# Side-chain chemistry at the interface between a minibinder and a CheW-like domain

A surface that mixes exposed hydrocarbon with charge poses a double problem: a binder must cover the nonpolar groups without stripping water from polar ones that it cannot pair. The site studied here, on a bacterial CheW-like domain-containing protein, was of this kind. Its ligand was an 84-residue helical minibinder. All structures were modeled, and every effect on binding was computed from them, not measured.

Target sequence: MKMLFNKIYLLLKFDDRYLLLPQSDIELVETTSAFSRYELEEVMTFNLNKDLLIQPNSKKSNYIVLFKVELIALLCEEVENIKCEEIDVQELSSVMKLSKSPVTHLAIYKDQIACVSNSKALVKYLLEL

Starting binder: MSKKQKKLLKRIKKFDEEELYEAFSQLMDIFGPNNPEGKELMEEVEDFFENGESIDEEAEDLLEMLLDLLEAIKKRKKKKKKKK

The predicted pose of the binder on its target:
């Protein structure tokens, strides 16, 4: 079975949930205040709750994480770079792989379960493709 | 109950009830809204845990994933405890 490759992940925190994304999928990480200066008017921004469901807009977030593949961004409370050696990635069971969830793997970070995804899976999920 | 299921039950007993339900709750939160089949299997795993009823191969795979996660978390806690 193929192994997850050794890369740097961007760790996003929102609503007490950790989400790991390959750093290579990310175009820009910026504070929400600084991002307004970029004047990128067509960026679709999404806010997720702890269950990875889209929240309409009620949560204040400090950071915006823009994907390379689309003008789509996630809002989050905290963001940091994590080396793959700092996490333990777990394969999903076969039934979990068939879900509509954008989660591709689970990981353990600081004794907590974290979700692993990527920009392609998230774009498909967020745009309901 | 199969030999594999008896071994899985043994692994379950190494964790207290709070640890098991916390992990179940997190997996239900992560996958339940977007994976109704997986949610159904998690309920079967919970019944197996509580009542010892037989489960199918898909539920066994899910239970193994859960136990692997719990054991990995426990190992990380022991590693931190051994560090000064």
């Amino acid at each position: 079975m193929k192994m997850l490759f050794n890369k740097i992940y961007l760790l996003l925190k929102f609503d007490d949930r950790y989400l790991l994304l390959p750093q290579s999928d990310i175009e820009l990480v910026e504070t929400t205040s600084a991002f307004s200066r970029y004047e990128l008017e067509e960026v679709m921004t999404f806010n997720l709750n702890k269950d990875l469901l889209i929240q309409p807009n009620s949560k204040k977030s400090n950071y915006i994480v823009l994907f390379k593949v689309e003008l789509i961004a996630l809002l989050c409370e905290e963001v940091e770079n994590i080396k793959c050696e700092e996490i333990d990635v777990q394969e999903l069971s076969s039934v979990m792989k068939l879900s509509k969830s954008p989660v591709t793997h689970l990981a353990i970070y600081k004794d907590q379960i974290a979700c692993v995804s990527n920009s392609k899976a998230l774009v498909k999920y967020l745009l309901e493709l | 109950m199969s030999k594999k299921q008896k071994k899985l039950l043994k692994r379950i007993k190494k964790f207290d009830e709070e640890e098991l339900y916390e992990a179940f709750s997190q997996l239900m939160d992560i996958f339940g809204p977007n994976n109704p089949e997986g949610k159904e299997l998690m309920e079967e795993v919970e019944d197996f845990f509580e009542n010892g009823e037989s489960i199918d191969e898909e539920a066994e795979d899910l239970l193994e994933m859960l136990l692997d996660l719990l054991e990995a978390i426990k190992k990380r806690k022991k590693k931190k405890k051994k560090k000064k």

The binder's second helix ran from target Arg17 and Asp51 toward a nonpolar patch of Leu92, Met96, Val103 and Leu106. Its third helix met target Val95 and Met96, and its fourth crossed target Ile108 toward Asp88 and Asp111. Every mutation was made in the binder, and each mutant was compared with the parent sequence, the best design at that point. Mutations were carried forward only where stated.

## The second helix and the Met96 patch

The first mutant carried valine in place of Ile30 and phenylalanine in place of both Pro33 and Lys80. Ile30 had rested on target Arg17 and Cys115, Pro33 on Asp51 and Leu53, and Lys80 had paired with Asp111. The result was a predicted loss. Phe33 lay against target Val95 and Ser99 instead, the salt bridge disappeared, and binder Asn34 lost its backbone hydrogen bond to target Lys100, suggesting that the end of the helix had shifted.

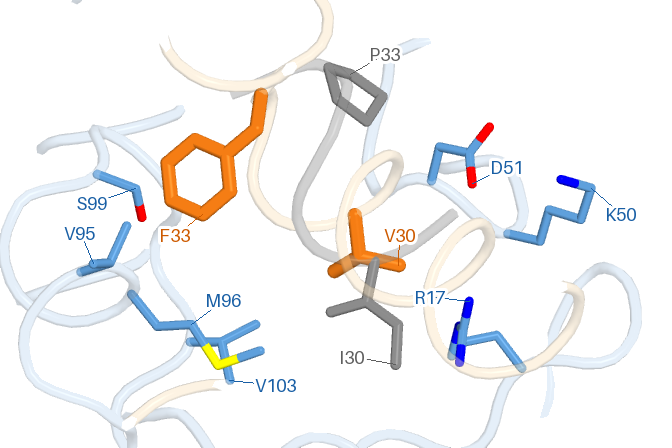
Valine in place of Ile30 and phenylalanine in place of Pro33 (old side chains gray, new orange), with target residues including Arg17, Asp51 and Val95 (blue). Here and below, any dashes link polar atoms that lie close in one sampled model; a bond that most other predictions lack is treated as absent in the text.

Next came tyrosine in place of both Asp29 and Phe31, histidine in place of Asp68 and valine in place of Ala72. Asp29 had faced target Asp51, Phe31 had covered the nonpolar patch, and the other two had grazed target Gln90. This set was predicted to be very harmful. The binder could not be placed reliably, so no contacts explained the result.

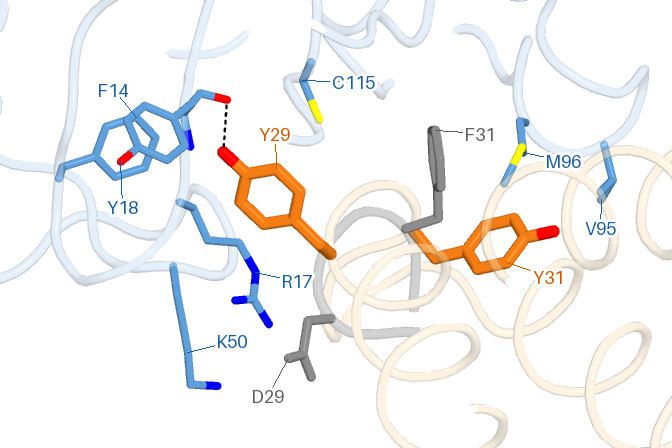
Tyrosine in place of Asp29 and Phe31, with target Arg17, Lys50 and Met96.

Glutamine in place of Phe31 and tryptophan in place of Met42, both neighbors of target Met96, gave a predicted loss. Gln31 hydrogen-bonded to the Met96 backbone but abandoned the rest of the patch, and Trp42 found no lasting partner. A polar bond was probably poor compensation for the lost nonpolar burial.

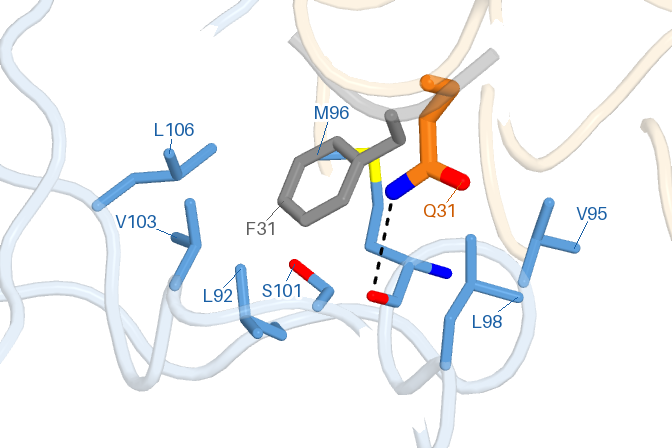
Glutamine in place of Phe31, with target Leu92, Met96, Val103 and Leu106.

Another mutant combined glycine in place of Ile30, isoleucine in place of Gly38 and phenylalanine in place of Leu62. Ile30 had touched target Arg17 and Cys115, Gly38 had skimmed Val95 and Met96, and Leu62 had leaned on Met96. The combination was predicted to be harmless. Ile38 pressed against target Val95 and Met96, perhaps offsetting the packing surrendered at position 30.

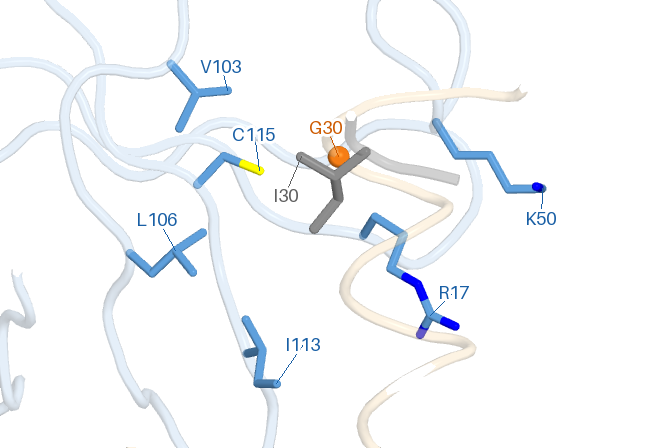
Glycine in place of Ile30, with target Arg17, Val103 and Cys115.

Isoleucine in place of Leu27, which had only brushed target Leu106, brought no appreciable predicted change. The isomer also made glancing contacts, with target Met96, Leu106 and Ile113, so its branching apparently mattered little.

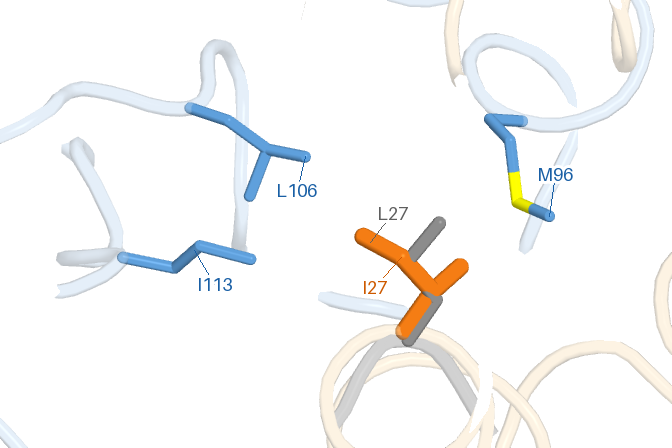
Isoleucine in place of Leu27, with target Met96, Leu106 and Ile113.

## The fourth helix and the strands around Ile108

Binder Ala72 scarcely reached target Gln90 and Ile108. Isoleucine in place of Ala72 was predicted to be helpful, and it entered the parent sequence. The larger side chain settled against target Asp88, Gln90 and Ile108, probably filling space that a methyl group had left open.

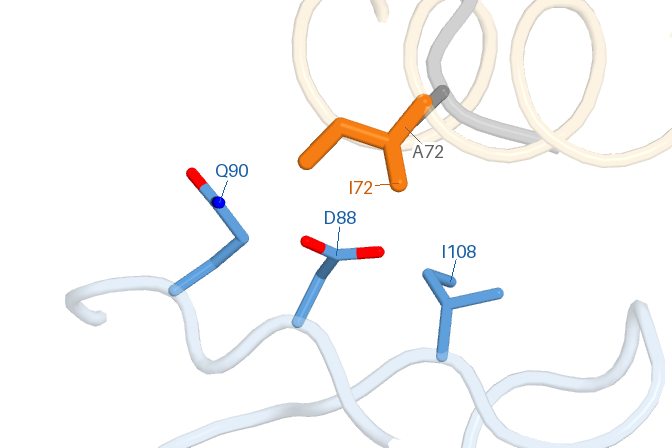
Isoleucine in place of Ala72, with target Asp88, Gln90 and Ile108.

The next mutant had proline in place of Glu17, alanine in place of both Gly38 and Leu62, and leucine in place of Ile73. Glu17 had made no steady contact, Gly38 and Leu62 had bordered target Met96, and Ile73 had touched Ile108. A predicted loss followed. Leu73 spread across target Ile108, Asp111, Gln112 and Ile113, while Ala62 largely released Met96 and binder Lys77 left Asp111. The fourth helix may have seated less well despite the wider reach of Leu73.

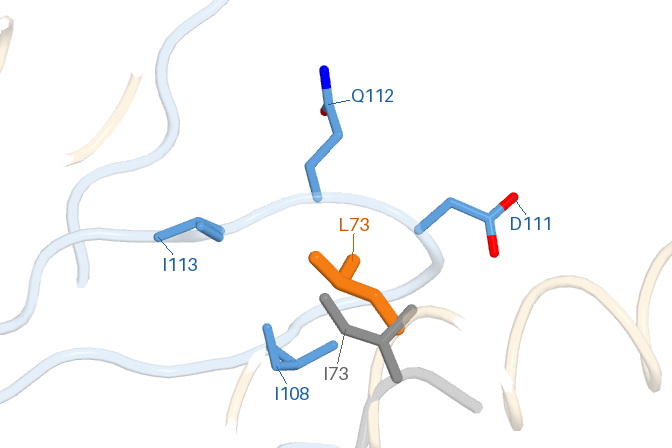
Leucine in place of Ile73, with target Ile108, Asp111, Gln112 and Ile113.

Leucine in place of Asn34 was paired with glutamine in place of Met65. Asn34 had bonded to target Lys100 through the backbone, and Met65 had covered target Leu92, Ser93 and Leu106. The pair was predicted to be harmful. Leu34 met target Leu53 and Ser101, while Gln65 bonded to the backbone of target Glu91 and Ser93 but left Leu106. Those bonds may not have repaid the cost of desolvating an amide.

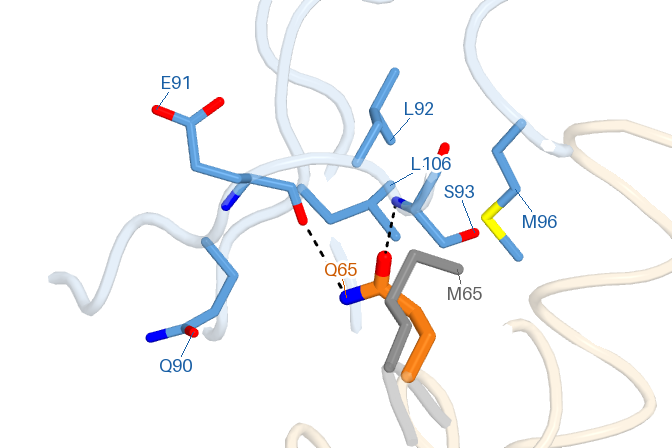
Glutamine in place of Met65, with target Glu91, Leu92, Ser93 and Leu106.

Serine in place of Asp29 came with tyrosine in place of Arg76. Asp29 had paired with target Lys50 but lay near the like charge of Asp51; Arg76 had engaged target Glu86, Asp88 and Ile108. This was a predicted gain, and both mutations were kept. Ser29 hydrogen-bonded to target Arg17, Asp51 and the Lys50 backbone, while Tyr76 bonded to target Asp88 and lay across Ile108, Lys110 and Asp111. Relief of repulsion, broader packing or both could have outweighed the lost salt bridges.

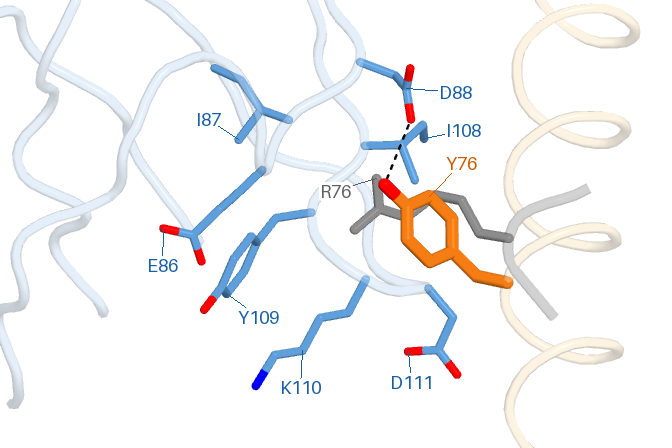
Tyrosine in place of Arg76, with target Asp88, Ile108, Lys110 and Asp111.

Proline in place of the noncontacting Glu17 then returned, alongside alanine in place of Leu41 and arginine in place of Lys77. Leu41 had rested on target Val95, and Lys77 had just reached Asp111. Together they were predicted to be helpful, and all joined the parent sequence. Pro17 remained off the interface, Ala41 still met target Val95, and Arg77 formed a salt bridge with target Asp111. That bridge was a plausible cause, although it was not tested alone.

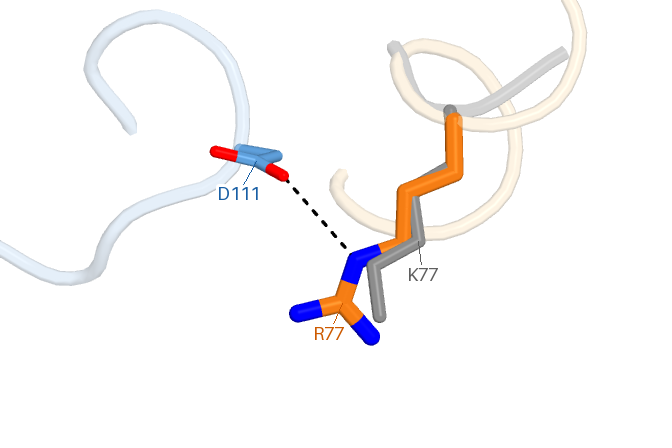
Arginine in place of Lys77, with target Asp111.

## The polar margins at Arg17 and Asp111

Tryptophan in place of Ala23 was tested with leucine in place of Ile30 and isoleucine in place of Gly38. Ala23 had grazed target Ile113, Ile30 had contacted Arg17 and Cys115, and Gly38 had skimmed Val95 and Met96. The predicted loss was large. Each new side chain packed against those same partners, but binder Gln26 and Ser29 lost their hydrogen bonds to target Arg17, as though the added bulk had levered the second helix away.

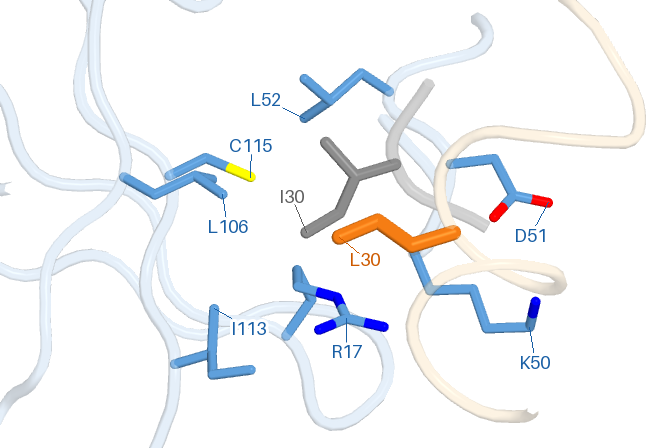
Leucine in place of Ile30, with target Arg17, Ile113 and Cys115.

Phenylalanine in place of Ala23, at the fringe of target Ile113, was tried alone and was predicted to be harmful. The ring reached Ile113, but binder Gln26 lost its bond to target Arg17, and Ser29 its bond to the target Lys50 backbone. Bulk here seemed to buy local packing at the expense of the polar network.

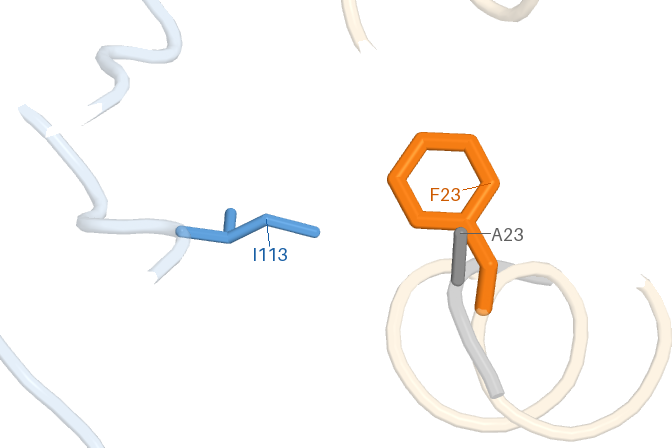
Phenylalanine in place of Ala23, with target Ile113.

The following mutant had aspartate in place of Ser29, alanine in place of Met65 and methionine in place of Ile72. These had engaged, respectively, the target's polar cluster at Asp51, its surface around Leu92, and its Asp88, Gln90 and Ile108. The set was predicted to be harmless. Asp29 regained both the salt bridge to target Lys50 and the repulsion from Asp51, the Ala65 backbone bonded to target Gln90, and Met72 kept its predecessor's partners. New packing by binder Leu27 and Phe31 may have balanced the losses.

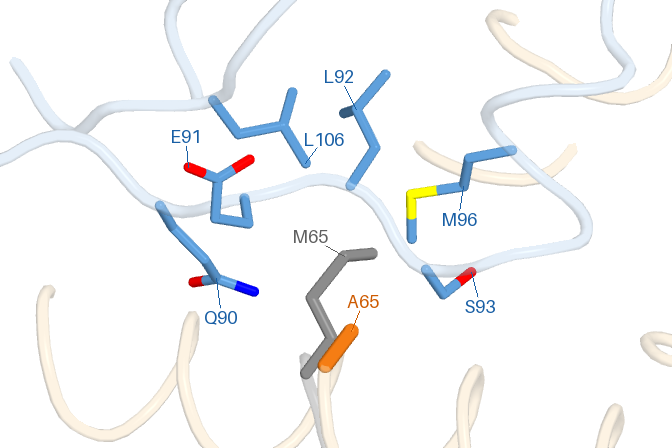
Alanine in place of Met65, with target Gln90, Leu92, Ser93 and Leu106.

Tryptophan in place of Ser29 and serine in place of Ile30 altered adjacent contacts with target Arg17, one polar and one nonpolar. A large predicted loss resulted. Trp29 touched a broad area, including target Phe14, Tyr18 and Leu52, and Ser30 moved to target Ser101 and Val103. Binder Phe31 meanwhile left target Leu92 and Val103, so accommodating the indole probably pulled the binder out of register.

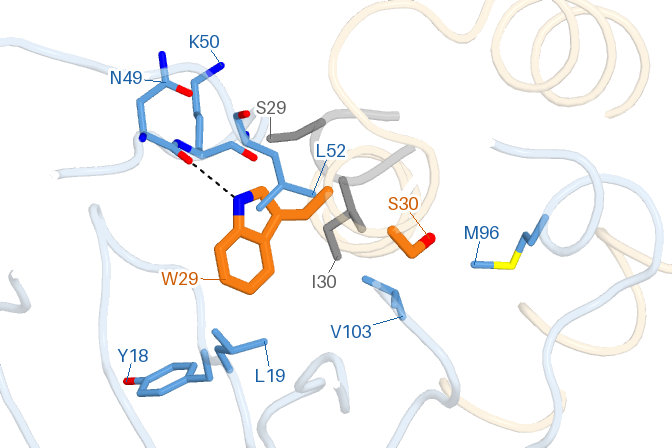
Tryptophan in place of Ser29 and serine in place of Ile30, with the old binder overlaid on the new pose beside target Tyr18, Lys50 and Val103.

At the other margin, Tyr76 covered target Ile108, Lys110 and Asp111, and Lys80 paired with Asp111. Tryptophan in place of Tyr76 with arginine in place of Lys80 produced neither a predicted gain nor a loss. Trp76 hydrogen-bonded to target Asp88 and the Lys110 backbone, but the aromatic packing and salt bridge were conserved, which probably explained the tie.

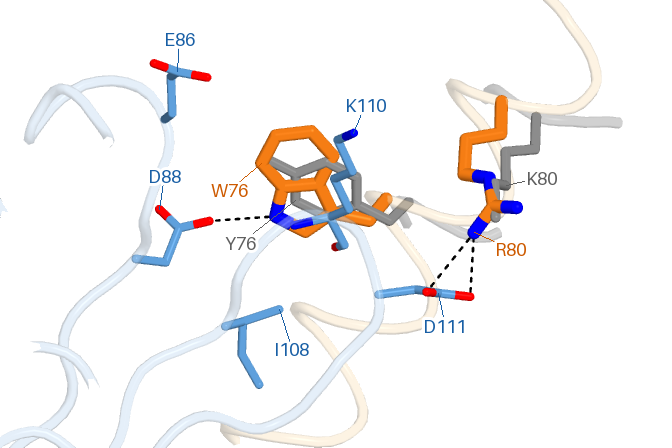
Tryptophan in place of Tyr76 and arginine in place of Lys80, with target Asp88, Lys110 and Asp111.

## The turn between the second and third helices

One mutant combined histidine in place of Leu27, arginine in place of both Asn34 and Met65, and valine in place of Ile72. Leu27 and Met65 had bordered target Leu106, Asn34 had held Lys100 and Ser101, and Ile72 had spanned Asp88, Gln90 and Ile108. It was predicted to be strongly harmful. His27 met target Leu106, but Arg65 left it, Arg34 had no stable partner and Val72 fell short of target Gln90. Introducing charge while giving up packing was a likely cause.

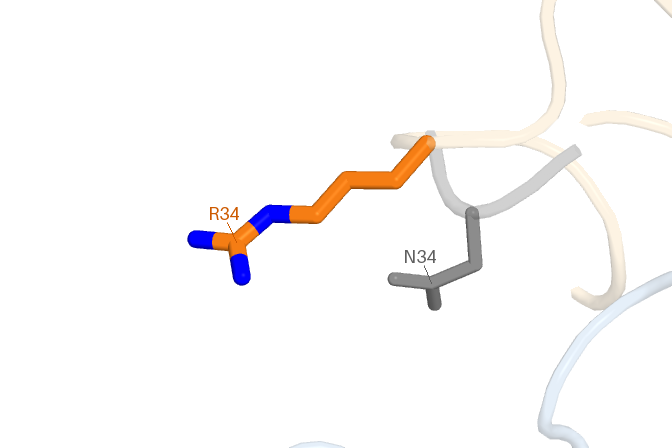
Arginine in place of Asn34, with the old binder overlaid on the new pose and no target residue near enough to draw.

Leucine in place of Pro33, which had sat against target Asp51 and Leu53, was enough by itself to give a large predicted loss. Leu33 contacted target Val95 instead, while binder Ser29 lost its bonds to target Arg17 and Lys50, and Asn34 its bond to target Lys100. The compact, rigid proline ring apparently positioned this whole segment.

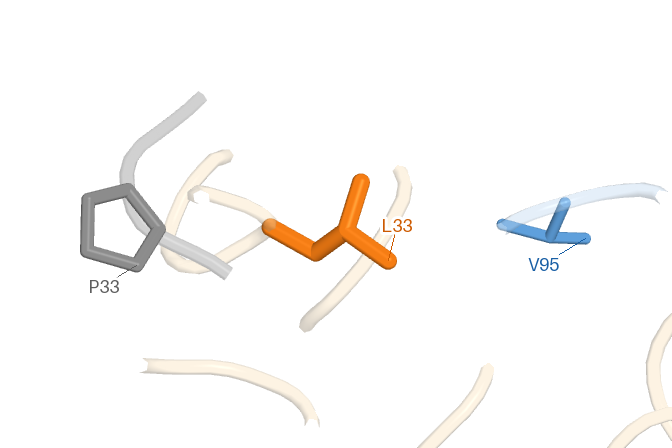
Leucine in place of Pro33, with the old binder overlaid on the new pose beside target Val95.

Tyrosine in place of Pro33 was then combined with leucine in place of Asn35, removing the same ring and an amide that had touched target Ser99 and bonded to the Val95 backbone. This too was predicted to be very harmful. Tyr33 turned to target Val95, Leu35 made no lasting contact, and binder Gln26 and Ser29 released target Arg17. Every larger residue tried at position 33 had thus migrated toward Val95, suggesting a shared displacement.

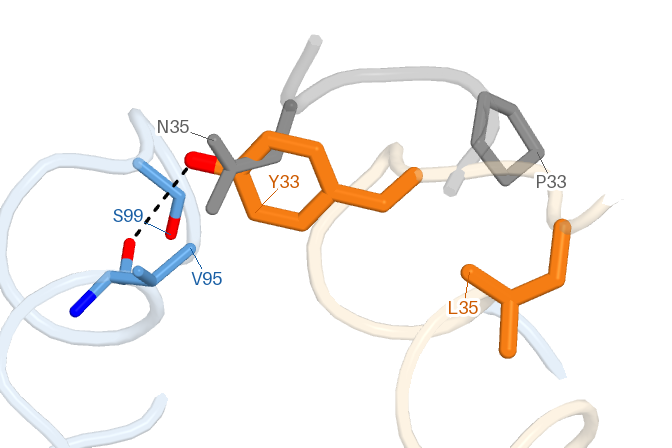
Tyrosine in place of Pro33 and leucine in place of Asn35, with the old binder overlaid on the new pose beside target Val95 and Ser99.

Leucine in place of Asn34 was revisited with arginine in place of Glu37 and alanine in place of both Gly38 and Leu62. Asn34 had engaged target Lys100 and Ser101, Glu37 and Gly38 had grazed Val95, and Leu62 had rested on Met96. The mutant gave a predicted gain and became the parent sequence. Leu34 exchanged the backbone bond for packing against target Leu53, Ser101 and Tyr125, and Ala38 met target Met96, while Arg37 and Ala62 made only light contact. Added nonpolar burial was the likeliest explanation. Leu34, Ala38 and Ala62 had all appeared in rejected mutants, so a combination's fate was a poor guide to its parts.

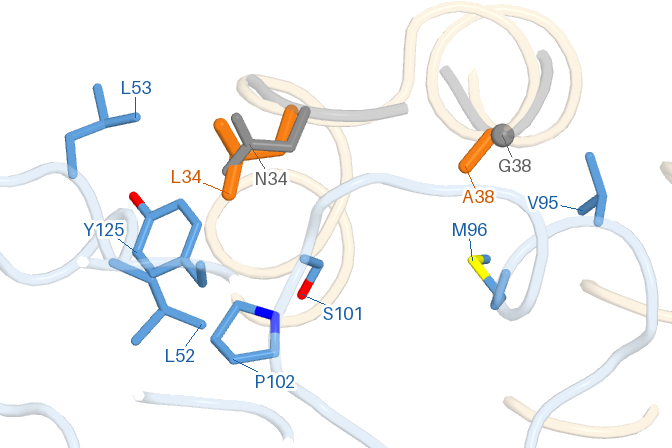
Leucine in place of Asn34 and alanine in place of Gly38, with target Leu53, Met96, Ser101 and Tyr125.

## The interface as a whole

This last mutant was the best design, a large predicted gain over the start. It had acquired Pro17, Ser29, Leu34, Arg37, Ala38, Ala41, Ala62, Ile72, Tyr76 and Arg77.

Final binder: MSKKQKKLLKRIKKFDPEELYEAFSQLMSIFGPLNPRAKEAMEEVEDFFENGESIDEEAEDALEMLLDLLEIIKKYRKKKKKKK

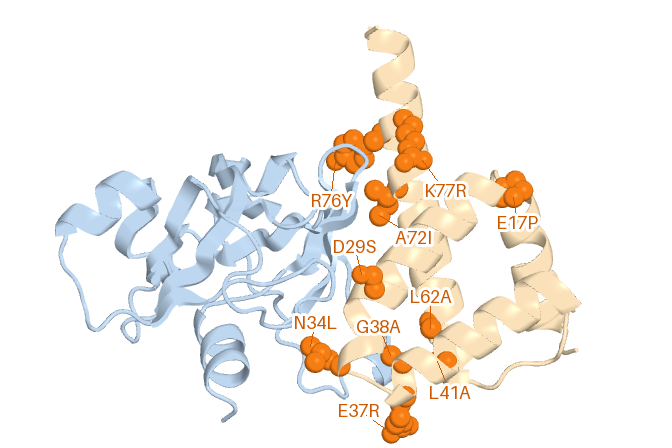
The final complex, with the target pale blue, the binder pale orange and side chains that differ from the start as orange spheres.

The predictions favored a nonpolar center, with binder Phe31 on the target's Met96 patch, supported by Met42 and Met65. Beside it they favored proline at 33, Asn35 bonded to the target backbone, and neutral hydrogen-bonding side chains, Gln26 and a small Ser29, facing target Arg17. Along the fourth helix, a substantial aliphatic residue at 72 was the only gain isolated by a single mutation. Ser29, an aromatic residue at 76, arginine at 77 opposite target Asp111, leucine at 34 and alanine at 38 were favored within combinations.

The predictions most clearly disfavored larger residues in place of Pro33 and aromatic bulk at 23. Less certainly, because other mutations accompanied them, they disfavored aromatic rings at 29 and more polar side chains at 31 or 65. New contacts tended to help only when the second helix kept its seat on the target.